Target, an SDR family NAD(P)-dependent oxidoreductase from the Terrabacteria group: MPDISPLDVTNQRTLDAAFKHIEEEFGSLDVLINNAGISKDGGVSPSQLEPSILKETFETNFFGMFAVTRTMLPLLRERPNGRIVNLSSGLGSLTINSDPNSEWSRFNLLAYNSSKTAVNALTVMLAKEFKNTSLKINAADPGYTATDLNRHTGYRSVEQAAGIVVRLATLPEDGPTGGFFDENGEVPW

Starting minibinder: MKKKVVLIQFVLIEDDDVDEDDDERLLRFLKELRKEFKDGKVVFHSKVIKGKTKEEVKEKLEEFMKR

The binder's first strand paired with the target's backbone from D30 to A36, and its second with the target's D3 to L7. Its first helix lay against the target helix bearing V158 to V166, while its second covered the target's N-terminus. All structures and effects here came from a prediction model, and real binding may differ.

The first variant combined the binder swaps K3I, V5K, E32V and F37Y. K3 had grazed target D30, V5 had packed against target F26 and L29, E32 had faced the like charge of target E159, and F37 had touched target T170. The calculation strongly disfavored it. No reliable complex emerged, possibly because lysine brought charge into a hydrophobic patch, so the starting design remained the parent sequence.

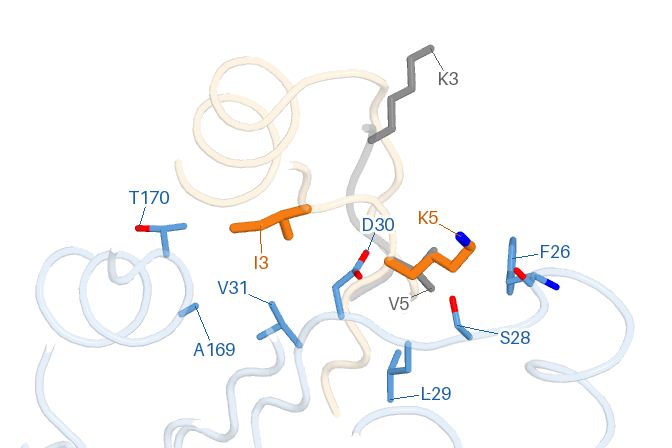
V5K and K3I near target F26, L29 and D30, with old side chains gray, new ones orange and target residues blue. Throughout, dashed lines are the polar contacts of just the one model drawn; the text counts only contacts that most of the models share.

Next came L26F, F44H, I49A and K66R. In the binder, F44 had rested on target P2 and K66 on target M1, while L26 had brushed target N35 and I49 had no steady partner. Predicted affinity fell. H44 kept the strand's backbone hydrogen bonds but lost the proline contact, and R66 scarcely reached target M1, suggesting looser cover of the N-terminus.

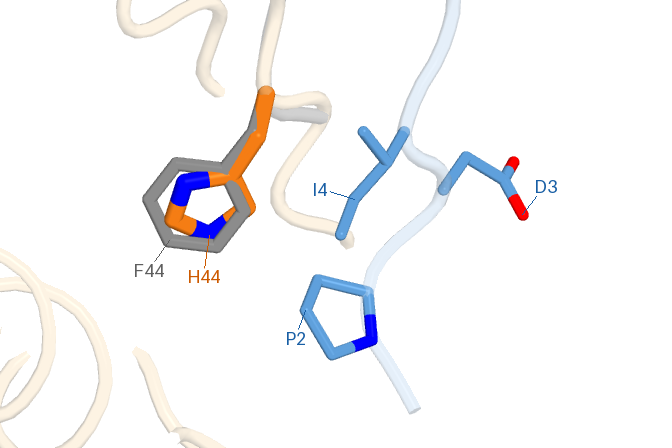
F44H beside target P2, D3 and I4.

F10K, R25S, E62D and M65E were tried together. Binder R25 had hydrogen-bonded to the backbone of target R156 and E62 had met target M1; F10 had lightly touched target N35 and A36, and M65 target P2. Predicted binding was greatly reduced. The model found no dependable placement, perhaps because charging two hydrophobic positions unsettled the binder's fold.

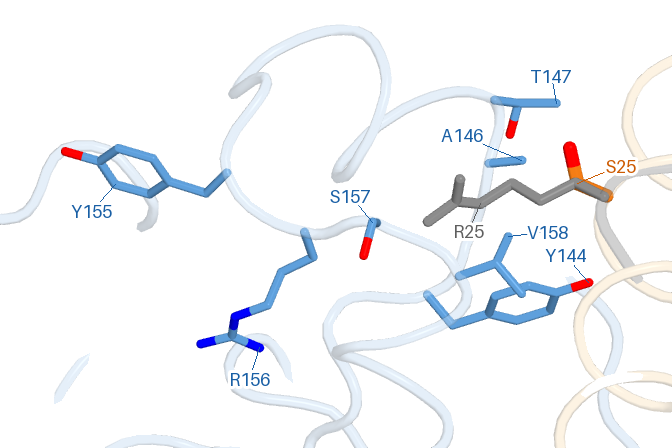
R25S with target Y144, R156 and V158.

Another variant carried K3E, K4Y, F44V and L61M. Binder K3 and K4 had lain by target D30, F44 on target P2 and L61 on target I4. It was predicted to bind far worse. With no credible pose, the cause stayed uncertain, though replacing both lysines beside an aspartate, one with an acid, may have been costly.

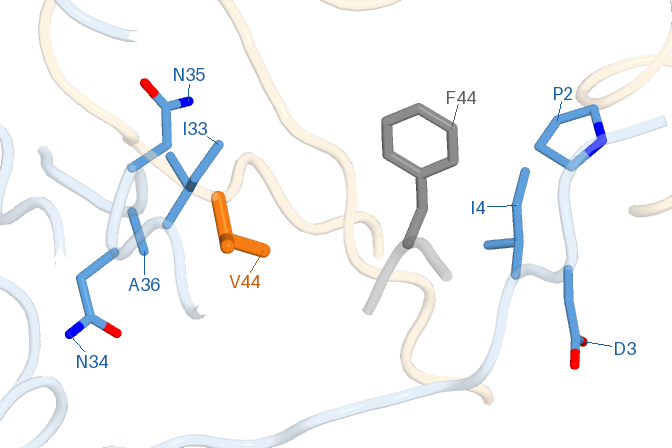
F44V near target P2, D3 and I4, with the variant laid onto the earlier design's pose.

L7I, H45Y, K47T and M65F followed. Binder L7 had nestled among target I22, L29, L32 and M72, and H45 against target S5, L7 and A18. K47 had hydrogen-bonded to target L7 and T60, and M65 had skimmed target P2. The calculation favored this variant, which became the parent sequence. Binder I7 kept the same neighbors, and T47 gave up the bond to target T60. Y45 additionally reached target I22 and hydrogen-bonded to target H21 and the A18 backbone, while F65 packed against target P2 and I4. The larger rings plausibly filled unused space, although no swap was tested alone.

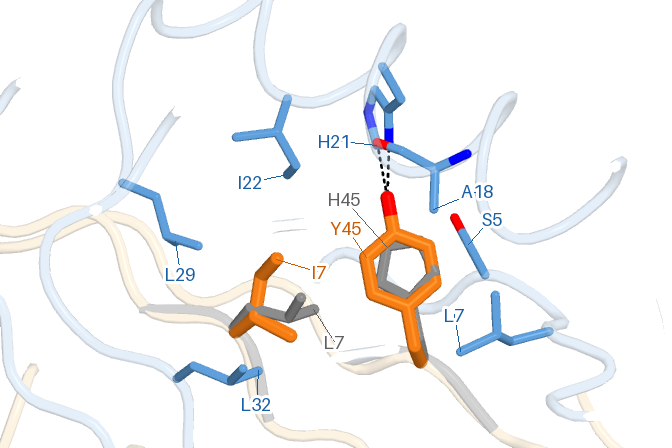
L7I and H45Y among target A18, H21, I22, L29 and L32.

The next pair was V5I and S46F. Binder V5 had touched target F26 and L29, whereas S46 had offered only backbone hydrogen bonds to target S5 and L7. Predicted affinity rose, and both swaps were carried forward. I5 preserved valine's contacts, and F46 added packing against target I4, S5 and P6. A nonpolar cover over the paired strands was a likely source of the gain.

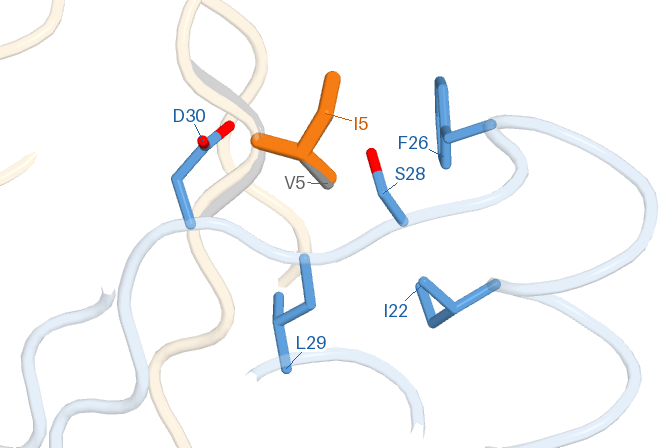
V5I beside target I22, F26 and L29.

K2R, R28K, E36Q and L61I were then introduced. Binder K2 had sat near the like-charged target R79, while R28, E36 and L61 had contacted target V158, V166 and I4, respectively. The set was predicted to stabilize the complex and gave the new parent sequence. R2, though still near target R79, formed a salt bridge with target D30 and a hydrogen bond to target S28. Q36 bonded to the backbone of target E159, which an amide can do as a donor and a carboxylate cannot. These polar links probably outweighed the lighter contact of K28; I61 stayed on target I4.

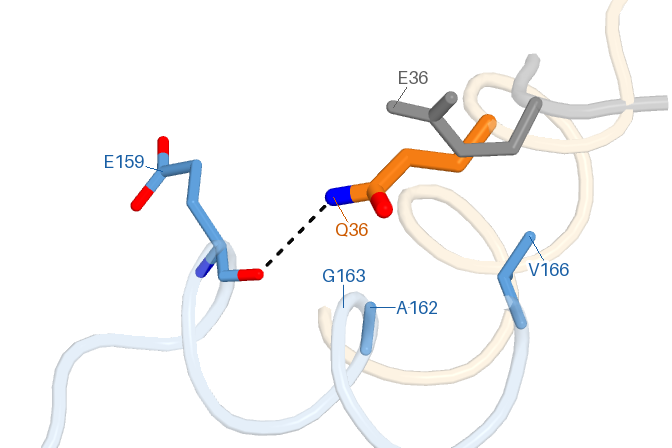
E36Q with target E159, A162 and V166.

Q9T and V11A shortened two side chains on the binder's first strand. Q9 had hydrogen-bonded to target N34 and touched target V68, and V11 had contacted target A36, I38 and T60. Predicted binding was essentially unchanged, and the parent sequence was retained. T9 found hydrogen bonds to the target backbone at N35 and A36, perhaps offsetting its own lost contacts and those of A11, which reached only target A36.

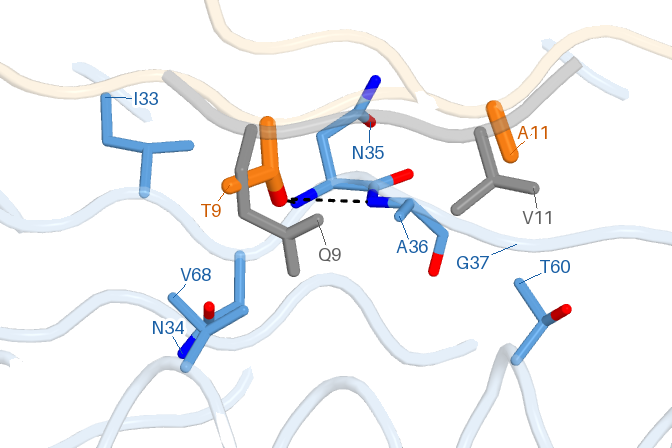
Q9T and V11A near target N34, N35, A36, T60 and V68.

R2Q and I8K altered the binder arginine linked to target S28 and D30 and the isoleucine resting on target I33. Predicted affinity fell sharply. Q2 made no lasting contact, and K8 lay against target I33 and N35. Losing the salt bridge and placing a charge on a hydrophobic surface could each have contributed.

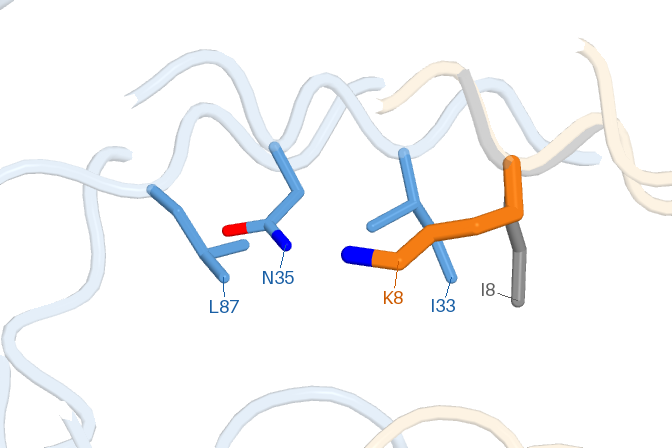
I8K with target I33, N35 and L87.

In the variant K4Y, I7E, F37I and F46L, the replaced binder residues had all touched the target: K4 at D30, I7 in the pocket around L32, F37 at I33, V166 and A169, and F46 along I4 to P6. These swaps were predicted to destabilize the complex severely. E7 left the pocket and paired with the target backbone at I33 and N35 instead of V31 and I33, suggesting that the strand slipped to avoid burying an acid. Y4 moved to target V31, and I37 and L46 lost most or all of their packing.

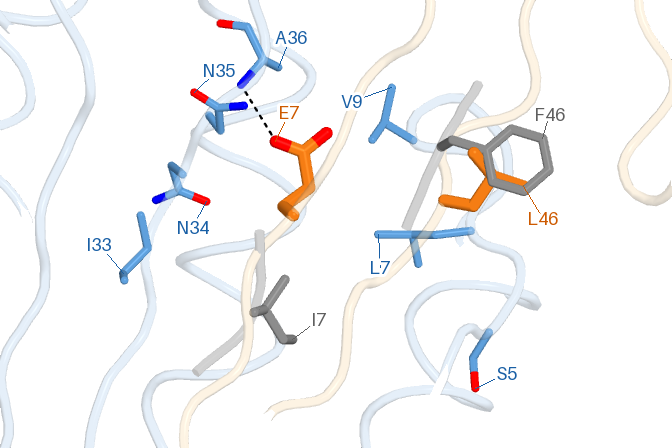
I7E and F46L near target S5, L7, I33 and N35, with the old binder laid onto the new pose.

R25A was paired with E59K. Binder R25 had packed and hydrogen-bonded against target Y144, close to the positive target R151; E59 had no consistent partner. The calculation showed no clear preference, so neither swap was kept. A25 only brushed target Y144 and A146, and K59 remained free. Relief of charge repulsion may have balanced the lost contacts.

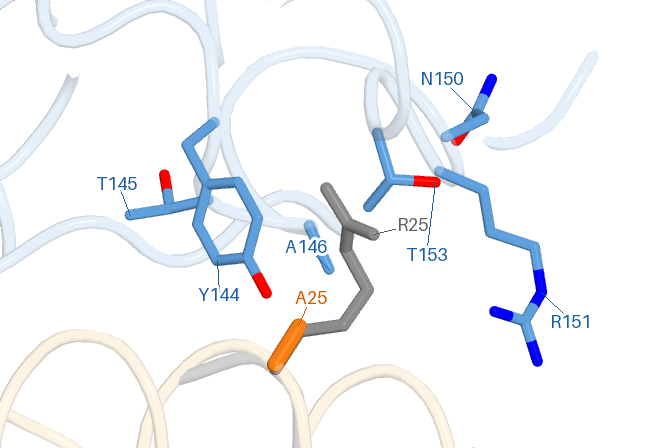
R25A near target Y144, A146 and R151.

V11P and L30G changed a binder strand residue touching target A36, I38 and T60 and a helix residue grazing target N35. This variant was predicted to bind much worse. P11 touched only target N35 and A36, G30 made no steady contact, and binder Q9 lost its bond to target N34. Proline tends to disrupt strands and glycine to weaken helices, so the binder's structure probably suffered.

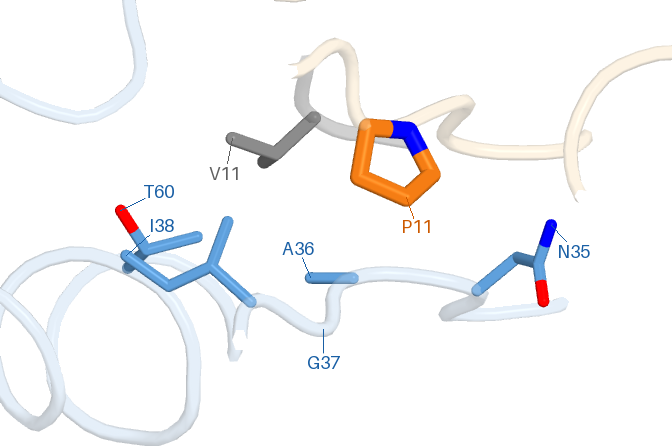
V11P with target N35, A36, I38 and T60.

F46H and E62Y replaced the binder ring covering target I4 to P6 and the glutamate beside target M1. Predicted binding was reduced. Although Y62 spread across target M1, P2 and I4, H46 lost touch with target S5 apart from backbone pairing. The more polar ring may have suited this surface less well.

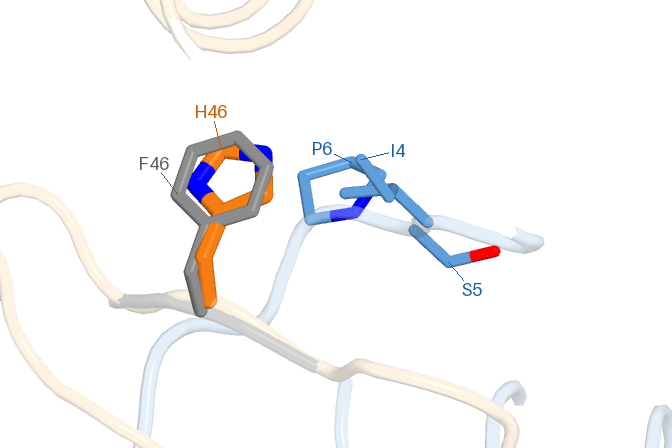
F46H over target I4, S5 and P6.

L33I and V43I were conservative swaps. Binder L33 had contacted target A162 and V165, and V43 target D3, I22 and F26. Predicted affinity stayed about level, leaving the parent sequence in place. I33 in the binder kept leucine's partners, while I43 retained only target F26. Both sites apparently tolerated a similar aliphatic side chain.

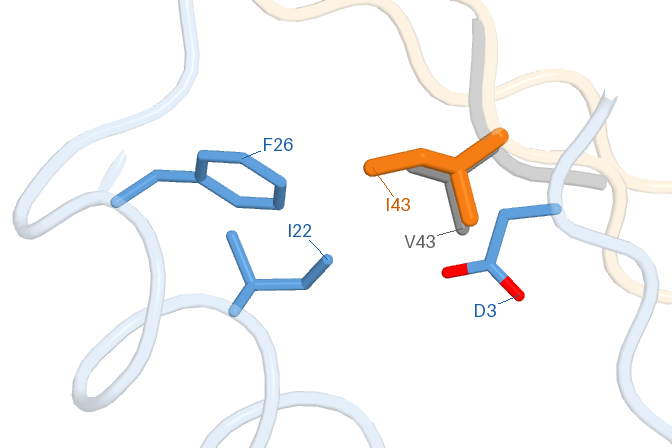
V43I near target D3, I22 and F26.

F44L and F46V removed the binder rings lying on target P2 and I4 and on target I4 to P6, respectively. The calculation disfavored the pair. Backbone pairing survived, but L44 packed only against target I4 and V46 lost its side-chain contacts. The smaller residues seemingly could not cover the target's prolines.

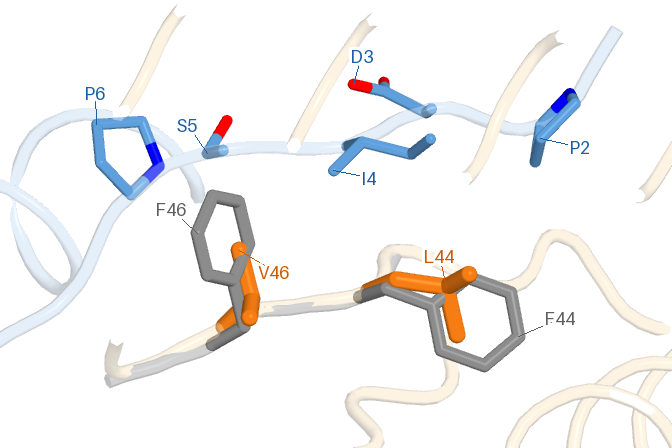
F44L and F46V along target P2 to P6.

D15Q and L33D changed a binder loop residue barely reaching target K40 and the leucine against target A162 and V165. Predicted binding dropped steeply. No trustworthy complex was obtained. Since isoleucine had been tolerated at binder position 33, burying an aspartate there was the likelier cause.

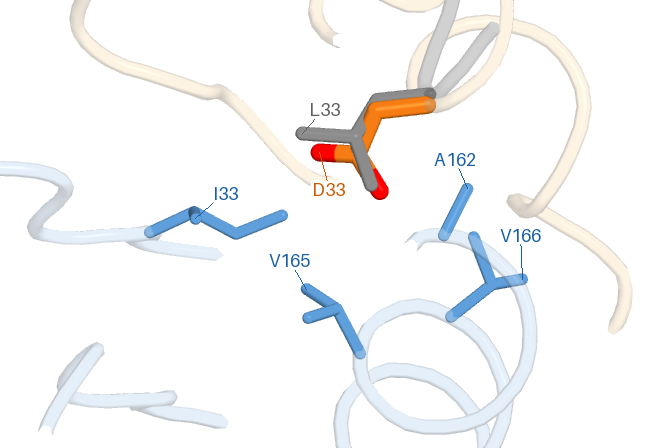
L33D near target A162, V165 and V166, with the variant laid onto the earlier design's pose.

The best design carried K2R, V5I, L7I, R28K, E36Q, H45Y, S46F, K47T, L61I and M65F, and was predicted to bind far better than the start: MRKKIVIIQFVLIEDDDVDEDDDERLLKFLKELRKQFKDGKVVFYFTVIKGKTKEEVKEKIEEFFKR

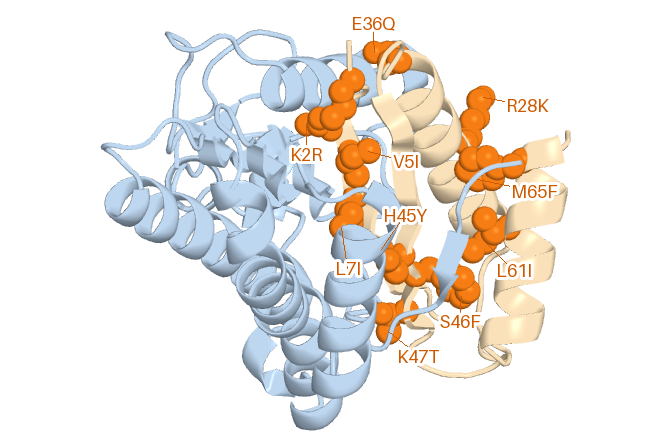
The final complex, with the target pale blue, the binder pale orange and side chains differing from the start as orange spheres.

Overall, the predictions favored two binder strands paired with the target's backbone and covered by nonpolar side chains, though grouped swaps left individual contributions uncertain. The preferred binder had aliphatic residues at 5, 7 and 8 against the target's F26 to I33 region, and another at 33 against target A162 and V165. Phenylalanines at 44, 46 and 65 covered the target's N-terminal segment, and tyrosine at 45 reached target H21. At the edges, arginine at 2 paired with target D30, and glutamine at 36 bonded to the target backbone. Binder positions 9, 11, 25 and 43 allowed some variation. The calculations argued against charges at the hydrophobic positions, smaller or more polar replacements for the phenylalanines at 44 and 46, and proline or glycine within the binder's strand and helix.